The target is the bacterial small ribosomal subunit protein bS6: MSREYEAVYIFDSALEDAAIADKIEKHHGLLGLAEPATLDHWGRRQLAYKIKNKEAGYYVVARFKAEGKALPEFERALKLDEGVIRYLISVHEHELGAPPMTEEQLAARRARDGDDDDDEE

The starting design is a 67-residue minibinder: GSYSEEELRRMAMYYLTLMVLEPRPLPPMSEELREYLKRFLRRYEPYIRVGDEERRRLREVVRRVLQ

Backbone model:
């Protein structure tokens, strides 16, 4: 089942614009997109602090429709790419009027957070 | 004023970027944006994917915002 996602990528700003575009195309190729992603280039920004020893980043916001099963491989590729400083991927929906998260959903989130090996509670 | 849902969502993504991906002092938030961000995190936080270092920051941000 396809869902709409919104993601923020922070690329190493030392990369040329063409190299950044190539990286986006390569990683987005893992998503099996039926239609091209919408990209909003925030551009190069000085980082508030060094991140991975970088002083500036190139910010892109992407919106795309993909099947959720494609996200783990896509995220893994982002993690392994040294030209990607940071990323955040979220589900995009048109309306937030739905009820708050149920107690069951909250419990699942807390259990997941506690089981993350990279996270020291 | 009043912002459209699309505008609020873009602002929420911007604030999450500042809080989680590039930790820095937050710019002032209107009450409208603050309430939207609470609803956003309640609904979407379990589905947010970030790198391993950012996961701890995301959880801390969620706890502070949703308190």
């Amino acid at each position: 089942m396809s869902r709409e996602y919104e993601a923020v990528y922070i690329f190493d700003s030392a990369l040329e614009d063409a190299a950044i575009a190539d990286k986006i195309e390569k990683h987005h190729g893992l998503l099996g997109l039926a239609e091209p992603a919408t990209l909003d280039h925030w551009g190069r920004r000085q980082l508030a602090y060094k991140i991975k020893n970088k002083e500036a980043g190139y910010y892109v916001v992407a919106r795309f429709k993909a099947e959720g099963k494609a996200l783990p491989e896509f995220e893994r590729a982002l993690k392994l790419d040294e030209g990607v400083i940071r990323y955040l991927i979220s589900v995009h929906e048109h309306e937030l009027g739905a009820p708050p998260m149920t107690e069951e959903q909250l419990a699942a989130r807390r259990a997941r957070d506690g089981d993350d090996d990279d996270d020291e509670e | 004023g009043s912002y459209s849902e699309e505008e609020l969502r873009r602002m929420a993504m911007y604030y999450l970027t500042l809080m989680v991906l590039e930790p820095r002092p937050l710019p002032p938030m209107s009450e409208e944006l603050r309430e939207y961000l609470k609803r956003f995190l309640r609904r979407y936080e379990p589905y947010i994917r970030v790198g391993d270092e950012e996961r701890r920051r995301l959880r801390e941000v969620v706890r502070r915002v949703l308190q």

The site lies across the target's β-strands and neighbouring loops. Target Val8, Ile10, Tyr59, Leu88 and Val91 offer a largely nonpolar surface, with charged residues such as Arg3, Glu6, Arg45, Glu75, Lys79, Arg86 and Glu93 around it. The binder has three helices. The first lies against the strands, the second reaches target Val91 to Leu96, and the third meets target Lys79 and Arg86. The loop before the third helix runs along target Tyr87 to Ile89.

All structures and effects on binding described here are computed, not measured in a laboratory. Each variant is made from the baseline, the best design so far, and compared with it.

## Variant 1: L16Y

Introduced into the binder, L16Y lowers the predicted affinity. Binder Leu16, in the first helix, only grazes target Leu88, whereas tyrosine rests against it and hydrogen-bonds to target Ser90. Binder Val20 also reaches that leucine, but binder Tyr44 loses its hydrogen bond to target Glu93. The larger ring may be hard to accommodate despite its added contacts. The starting design remains the baseline.

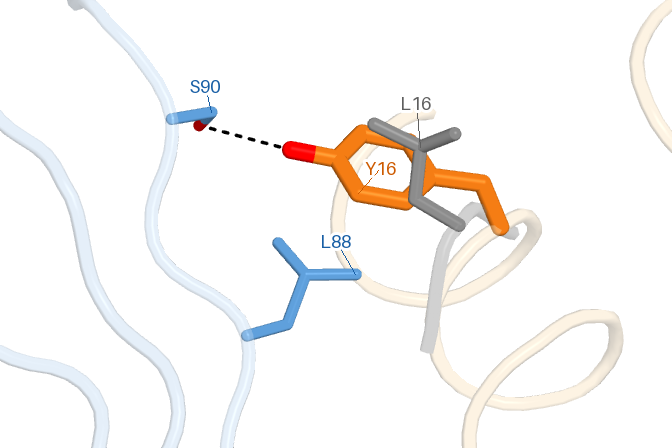
L16Y beside target Leu88 and Ser90, with the old side chain in gray, the new one in orange and target residues in blue. Dashes in these pictures mark polar contacts in a single prediction; the description keeps to bonds found in a majority of the models.

## Variant 2: E22V + V50E + G51F

E22V + V50E + G51F leaves a much weaker predicted binder, which cannot be placed reliably on the target. In the baseline, binder Glu22 in the first helix hydrogen-bonds to target Tyr59 and the backbone of target Ala48. Binder loop residues Val50 and Gly51 bond through their backbones to target Tyr87, and the valine covers target Leu88. Lost hydrogen bonds, a charge beside leucine or a crowded loop could each be responsible.

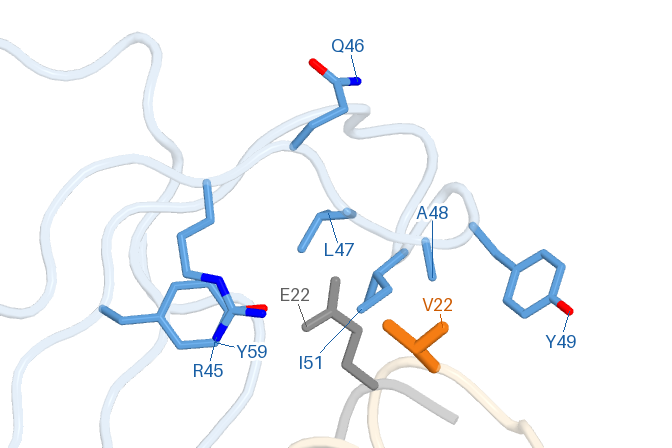
E22V, with the variant laid onto the earlier pose, near target Leu47, Ala48, Ile51 and Tyr59.

## Variant 3: Y47E

Relative to the baseline, Y47E is predicted to bind better. Binder Tyr47, in the second helix, lies against target Val91. Glutamate keeps that contact and adds a salt bridge to target Arg3, so it plausibly suits a spot where nonpolar surface adjoins a positive charge.

The binder also shifts: its Glu22 pairs with target Arg45 and leaves target Leu47, its Ile48 meets target Ser90, and its Tyr36 and Phe40 leave target Leu96. This variant becomes the baseline.

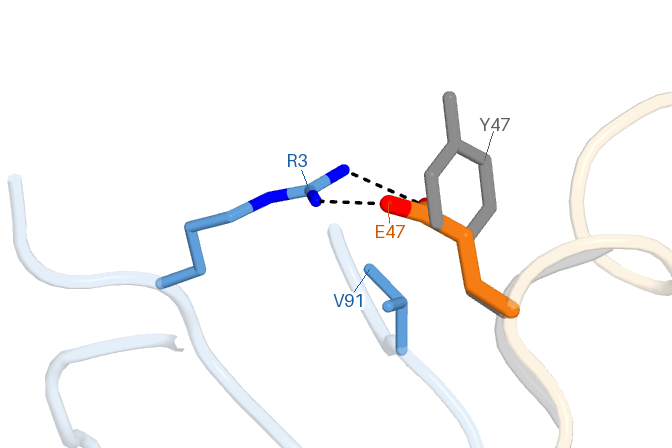
Y47E, with the old binder laid onto the new pose, beside target Arg3 and Val91.

## Variant 4: R49Q + D52A + E54Y

For R49Q + D52A + E54Y, binding is expected to fall sharply. In the baseline, binder loop residue Arg49 lies along target Leu71 and Ile89 and pairs with target Glu75. In the third helix, binder Asp52 and Glu54 pair with target Lys79 and Arg86, respectively. The mutations remove these binder charges, and no dependable arrangement of the complex emerges. Charge pairing here probably matters, though the individual contributions are unresolved.

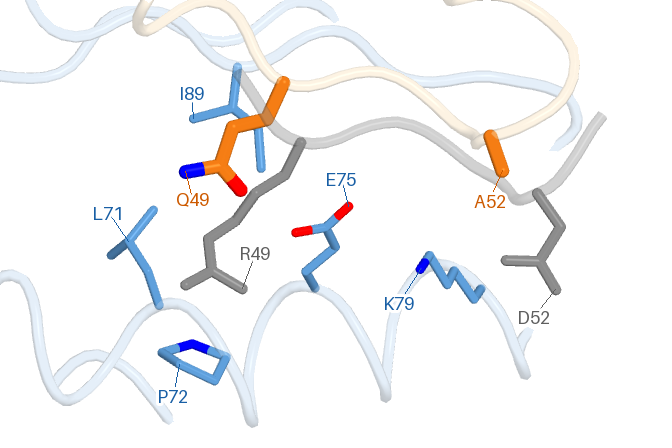
R49Q and D52A near target Leu71, Glu75, Lys79 and Ile89.

## Variant 5: E22W + R24I + E35F

For this binder, E22W + R24I + E35F greatly hinders predicted binding. Binder Trp22 lies against target Leu47, Ala48 and Tyr59 but makes none of the glutamate's polar bonds. Binder Ile24, in the following loop, only brushes target Ala48, on which the arginine rests. Binder Phe35, in the second helix, finds target Met101 and Leu106 as the pose moves. The added nonpolar contact apparently fails to repay what is lost.

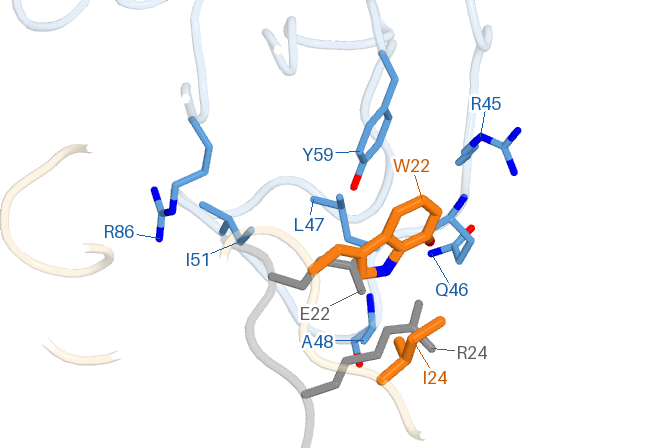
E22W and R24I near target Arg45, Leu47, Ala48 and Tyr59.

## Variant 6: E35H

Introduced alone, E35H reduces the computed affinity. Neither side chain at this second-helix position holds a lasting contact with the target. The binder shifts, and its Glu22 trades the salt bridge with target Arg45 for contact with target Leu47. Any effect seems indirect, and the local contacts do not explain it.

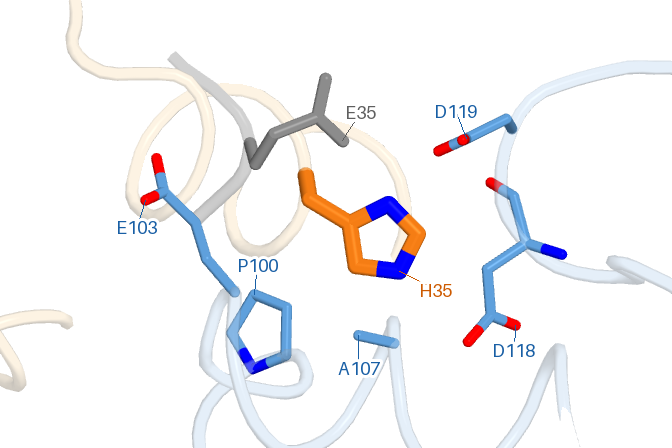
E35H with target Pro100, Glu103, Ala107, Asp118 and Asp119.

## Variant 7: E6D + R9P + L33V

E6D + R9P + L33V leaves a binder predicted to be about equally good. In the first helix, binder Glu6 pairs with target Arg63, while binder Arg9 pairs with target Glu6 and touches target His92. Their replacements keep none of this, and binder position 33 has no stable contact before or after.

The pose adjusts, bringing binder Thr17 onto target Val8 and binder Val20 onto target Leu88. Either the lost salt bridges contribute little or the new packing compensates, even with a proline that would usually disturb a helix. The mutations are not kept.

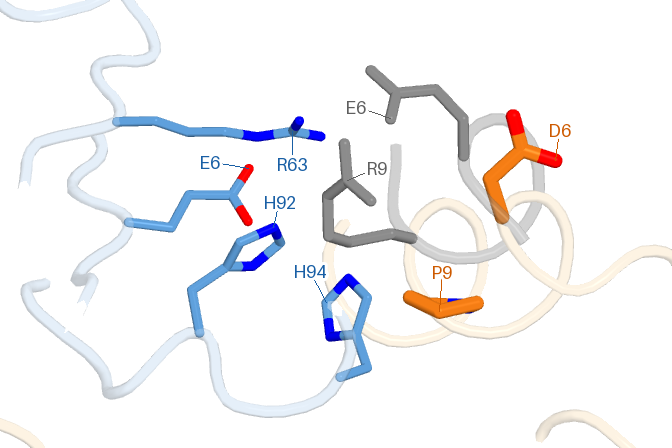
R9P and E6D near target Glu6, Arg63, His92 and His94.

## Variant 8: E31R

Compared with the baseline, E31R is predicted to bind worse. Binder position 31, in the second helix, has no steady target partner with either charge. Elsewhere, binder Glu5 gains contact with target His94 and binder Tyr44 bonds to target Glu93, while binder Ile48 leaves target Ser90. These scattered changes offer no clear cause.

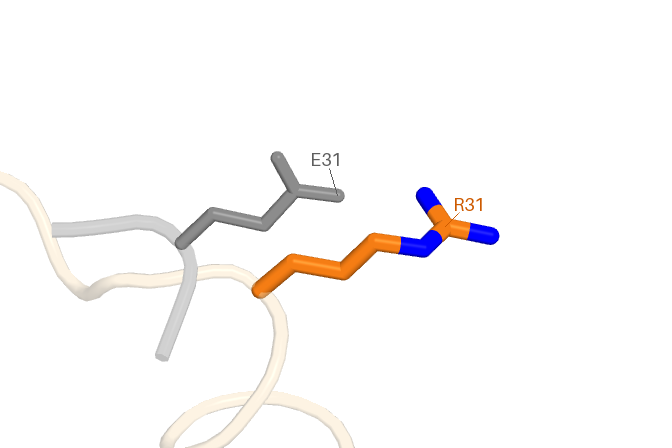
E31R, with no target residue close enough to be drawn.

## Variant 9: E45L

For E45L, the model expects binding to fall. Neither glutamate nor leucine at this second-helix position engages the target consistently. The binder moves, and its Glu22 exchanges target Arg45 for target Leu47 and Ala48, while its Arg57 bonds to target Tyr49. A polar residue may suit the binder's own surface better, but the contacts do not establish this.

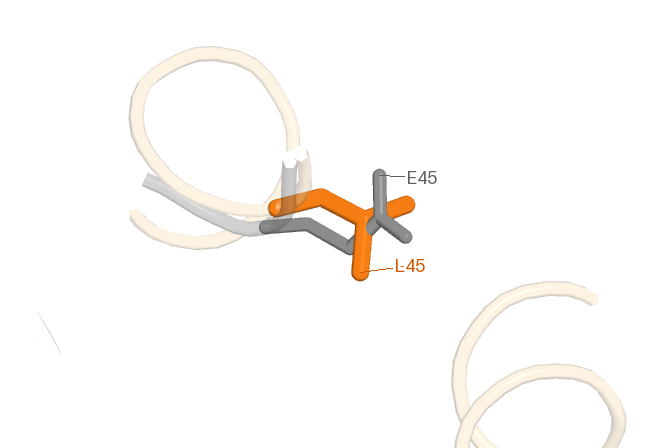
E45L, with no target residue near enough to be shown.

## Variant 10: E22D

For this binder, E22D is roughly neutral in predicted binding. The shorter binder Asp22 keeps the hydrogen bond to target Tyr59, loses the salt bridge to target Arg45, and meets target Leu47 and the Ala48 backbone. In the shifted pose, binder Tyr36 and Phe40 return to target Leu96. Either acid seems able to serve here, and the salt bridge appears dispensable. The baseline retains glutamate.

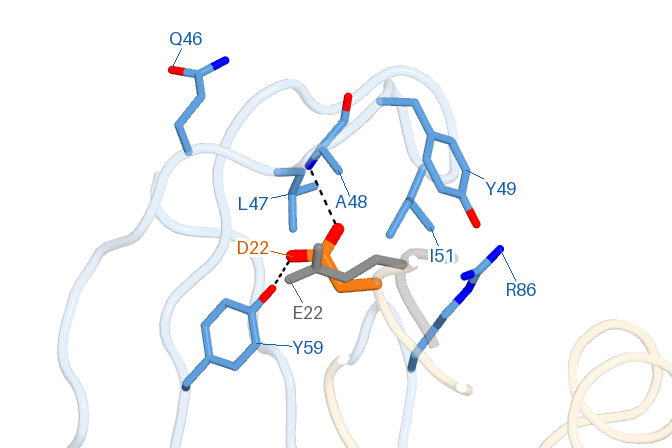
E22D beside target Leu47, Ala48, Tyr49 and Tyr59.

## Variant 11: R9S + R49K + E54W

Introduced together, R9S + R49K + E54W cause a large drop in predicted affinity. Binder Ser9 scarcely reaches target Glu6 and His92. Binder Lys49 keeps its packing and backbone bond with target Ile89 but loses target Leu71 and Glu75, so a positive charge alone does not reproduce arginine's contacts. Binder Trp54 touches target Arg86 without a salt bridge, and binder Val50 loses its bond to target Tyr87.

Since variant 7 tolerates the loss of binder Arg9, the mutations at positions 49 and 54 are the likelier causes.

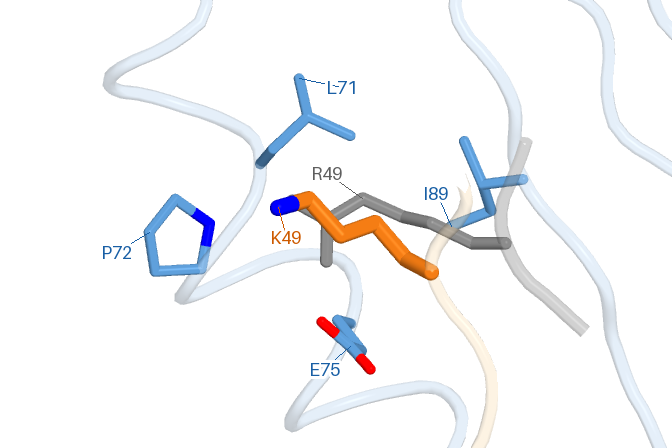
R49K beside target Leu71, Pro72, Glu75 and Ile89.

## Variant 12: L21W + R39D + V50N

L21W + R39D + V50N leaves a far weaker binder in the prediction, with no trustworthy placement. In the baseline, binder Leu21 in the first helix nestles among target Val8, Ile10, Tyr87 and Leu88. Binder Val50 also covers target Leu88, while binder Arg39 has no regular partner. Tryptophan may be too large for this hollow and asparagine too polar for the adjoining surface, but neither is tested alone.

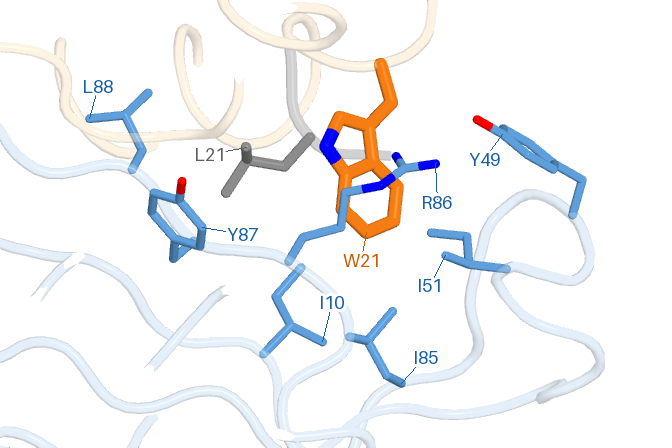
L21W, with the variant laid onto the earlier pose, near target Ile10, Arg86, Tyr87 and Leu88.

## Variant 13: G1S + P23G + E31R

Relative to the baseline, G1S + P23G + E31R is expected to bind better. Binder Ser1 and Arg31 make glancing new contacts with Glu121 and Asp118, respectively, in the target's acidic tail. Binder Pro23, in the loop after the first helix, rests on target Tyr49, which glycine hardly reaches. The pose shifts, and binder Leu21 loses its backbone bond to target Arg86.

These contacts do not readily explain the gain. Glycine may let the loop relax, and because E31R alone is unfavourable, the benefit presumably depends on one or both of its companions. All three mutations join Y47E in the new baseline.

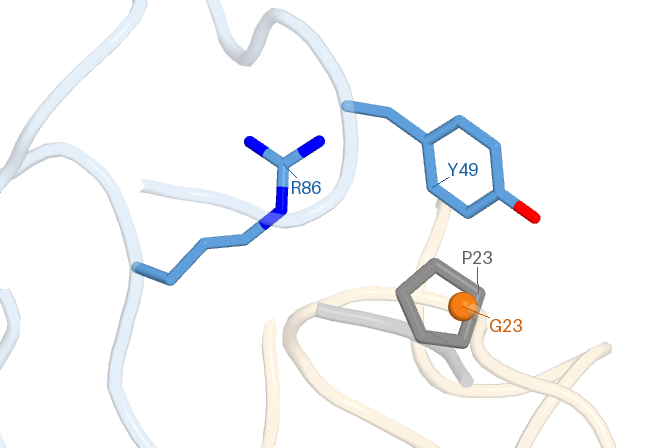
P23G near target Tyr49 and Arg86.

## Variant 14: R9K + E22D + Y44F

For R9K + E22D + Y44F, modelled binding falls. Binder Lys9 loses the salt bridge to target Glu6 and lies along target His92 to His94. Binder Asp22 still bonds to target Tyr59, and binder Phe44 preserves the second helix's packing against target Val91, Glu93 and Leu96. Nearby, binder Arg43 loses its salt bridge to target Glu93. Earlier tolerance at binder positions 9 and 22 casts some suspicion on Y44F, without isolating it.

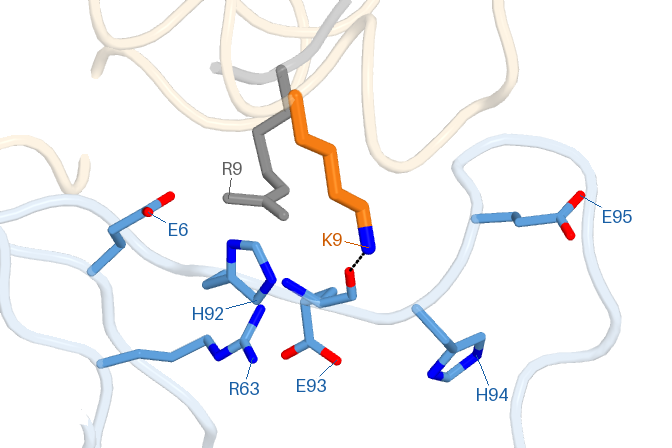
R9K near target Glu6, His92, Glu93 and His94.

## Variant 15: Y14F + E22D + I48V

For this binder, Y14F + E22D + I48V hinders predicted binding. In the first helix, binder Phe14 keeps contact with target Trp42 but lacks tyrosine's hydrogen bond to target Arg45. Binder Asp22 moves from target Tyr59 to Leu47 and Ala48. In the loop, binder Val48 reaches target Leu88 but no longer Ser90. The pose shift also separates binder Asp52 from target Lys79. Several small losses may add up, although each mutation is conservative.

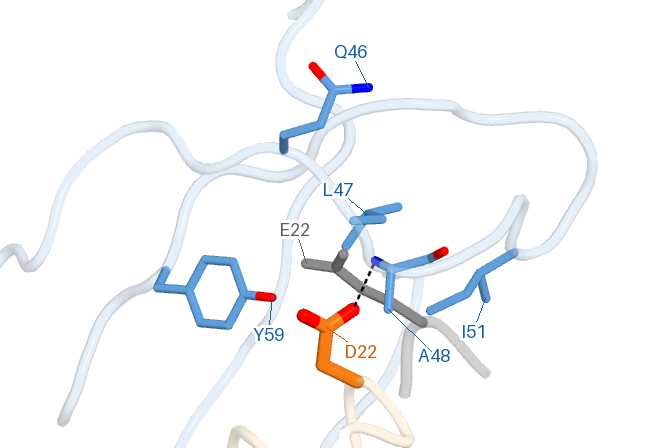
E22D near target Gln46, Leu47, Ala48 and Tyr59.

## Variant 16: L16A + F40R + Y44E

The predicted outcome of L16A + F40R + Y44E is a loss of affinity. Binder Ala16, like the leucine, only skims target Leu88. Binder Arg40 gains a salt bridge to target Glu6, and binder Glu44 touches target Val91 and bonds to the backbone of target Glu93. In the shifted pose, neither covers target Leu96 as the aromatic residues do. The new polar bonds may be a poor exchange for that packing, and the baseline stands.

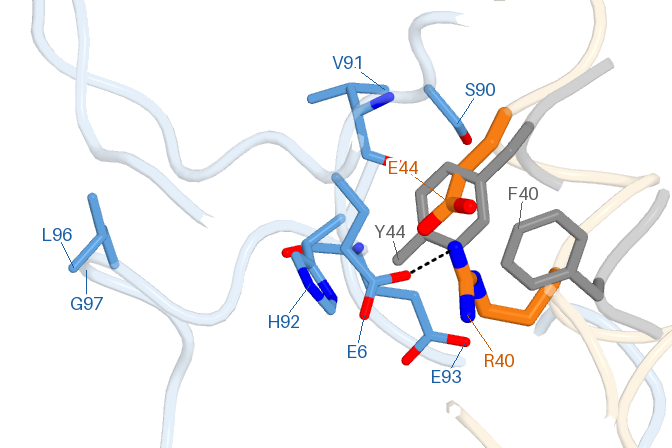
Y44E and F40R near target Glu6, Val91, Glu93 and Leu96.

## The resulting design

The best design is variant 13, which carries G1S + P23G + E31R + Y47E and is predicted to bind far better than the start: SSYSEEELRRMAMYYLTLMVLEGRPLPPMSRELREYLKRFLRRYEPEIRVGDEERRRLREVVRRVLQ

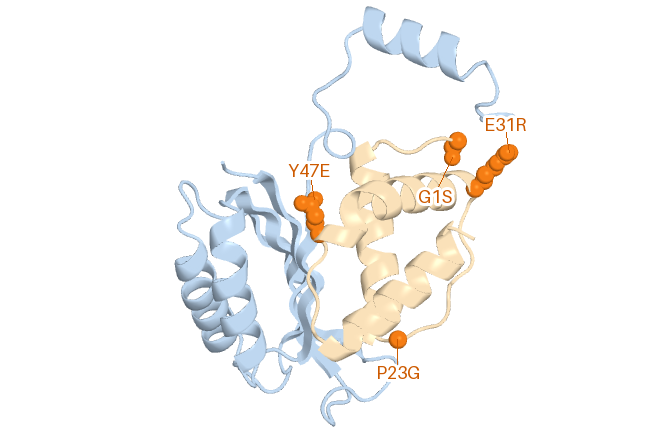
The whole final complex, with the target in pale blue, the binder in pale orange and side chains that differ from the start as orange spheres.

The predictions favour a closely fitted nonpolar centre. Binder Leu21 sits among target Val8, Ile10 and Leu88, binder Ile48 and Val50 cover that same target leucine, and binder Phe40 and Tyr44 cover target Leu96. Backbone hydrogen bonds from binder positions 49 and 50 tie the loop to target Ile89 and Tyr87.

Around this centre they favour complementary charges: binder Glu47 for target Arg3, binder Arg49 for target Glu75, binder Asp52 for target Lys79, and binder Glu53 and Glu54 for target Arg86. Of these, only position 47 is tested by a single mutation. Binder position 22 suits either acid, within hydrogen-bonding reach of target Tyr59.

Mostly on the evidence of combined mutations, the predictions disfavour bulky rings at binder positions 16, 21, 22, 51 and 54, polar side chains at 50, charges at 40 and 44, and replacement of binder Arg49. Positions with no steady target contact, such as binder 35 and 45, cannot be assumed free to change.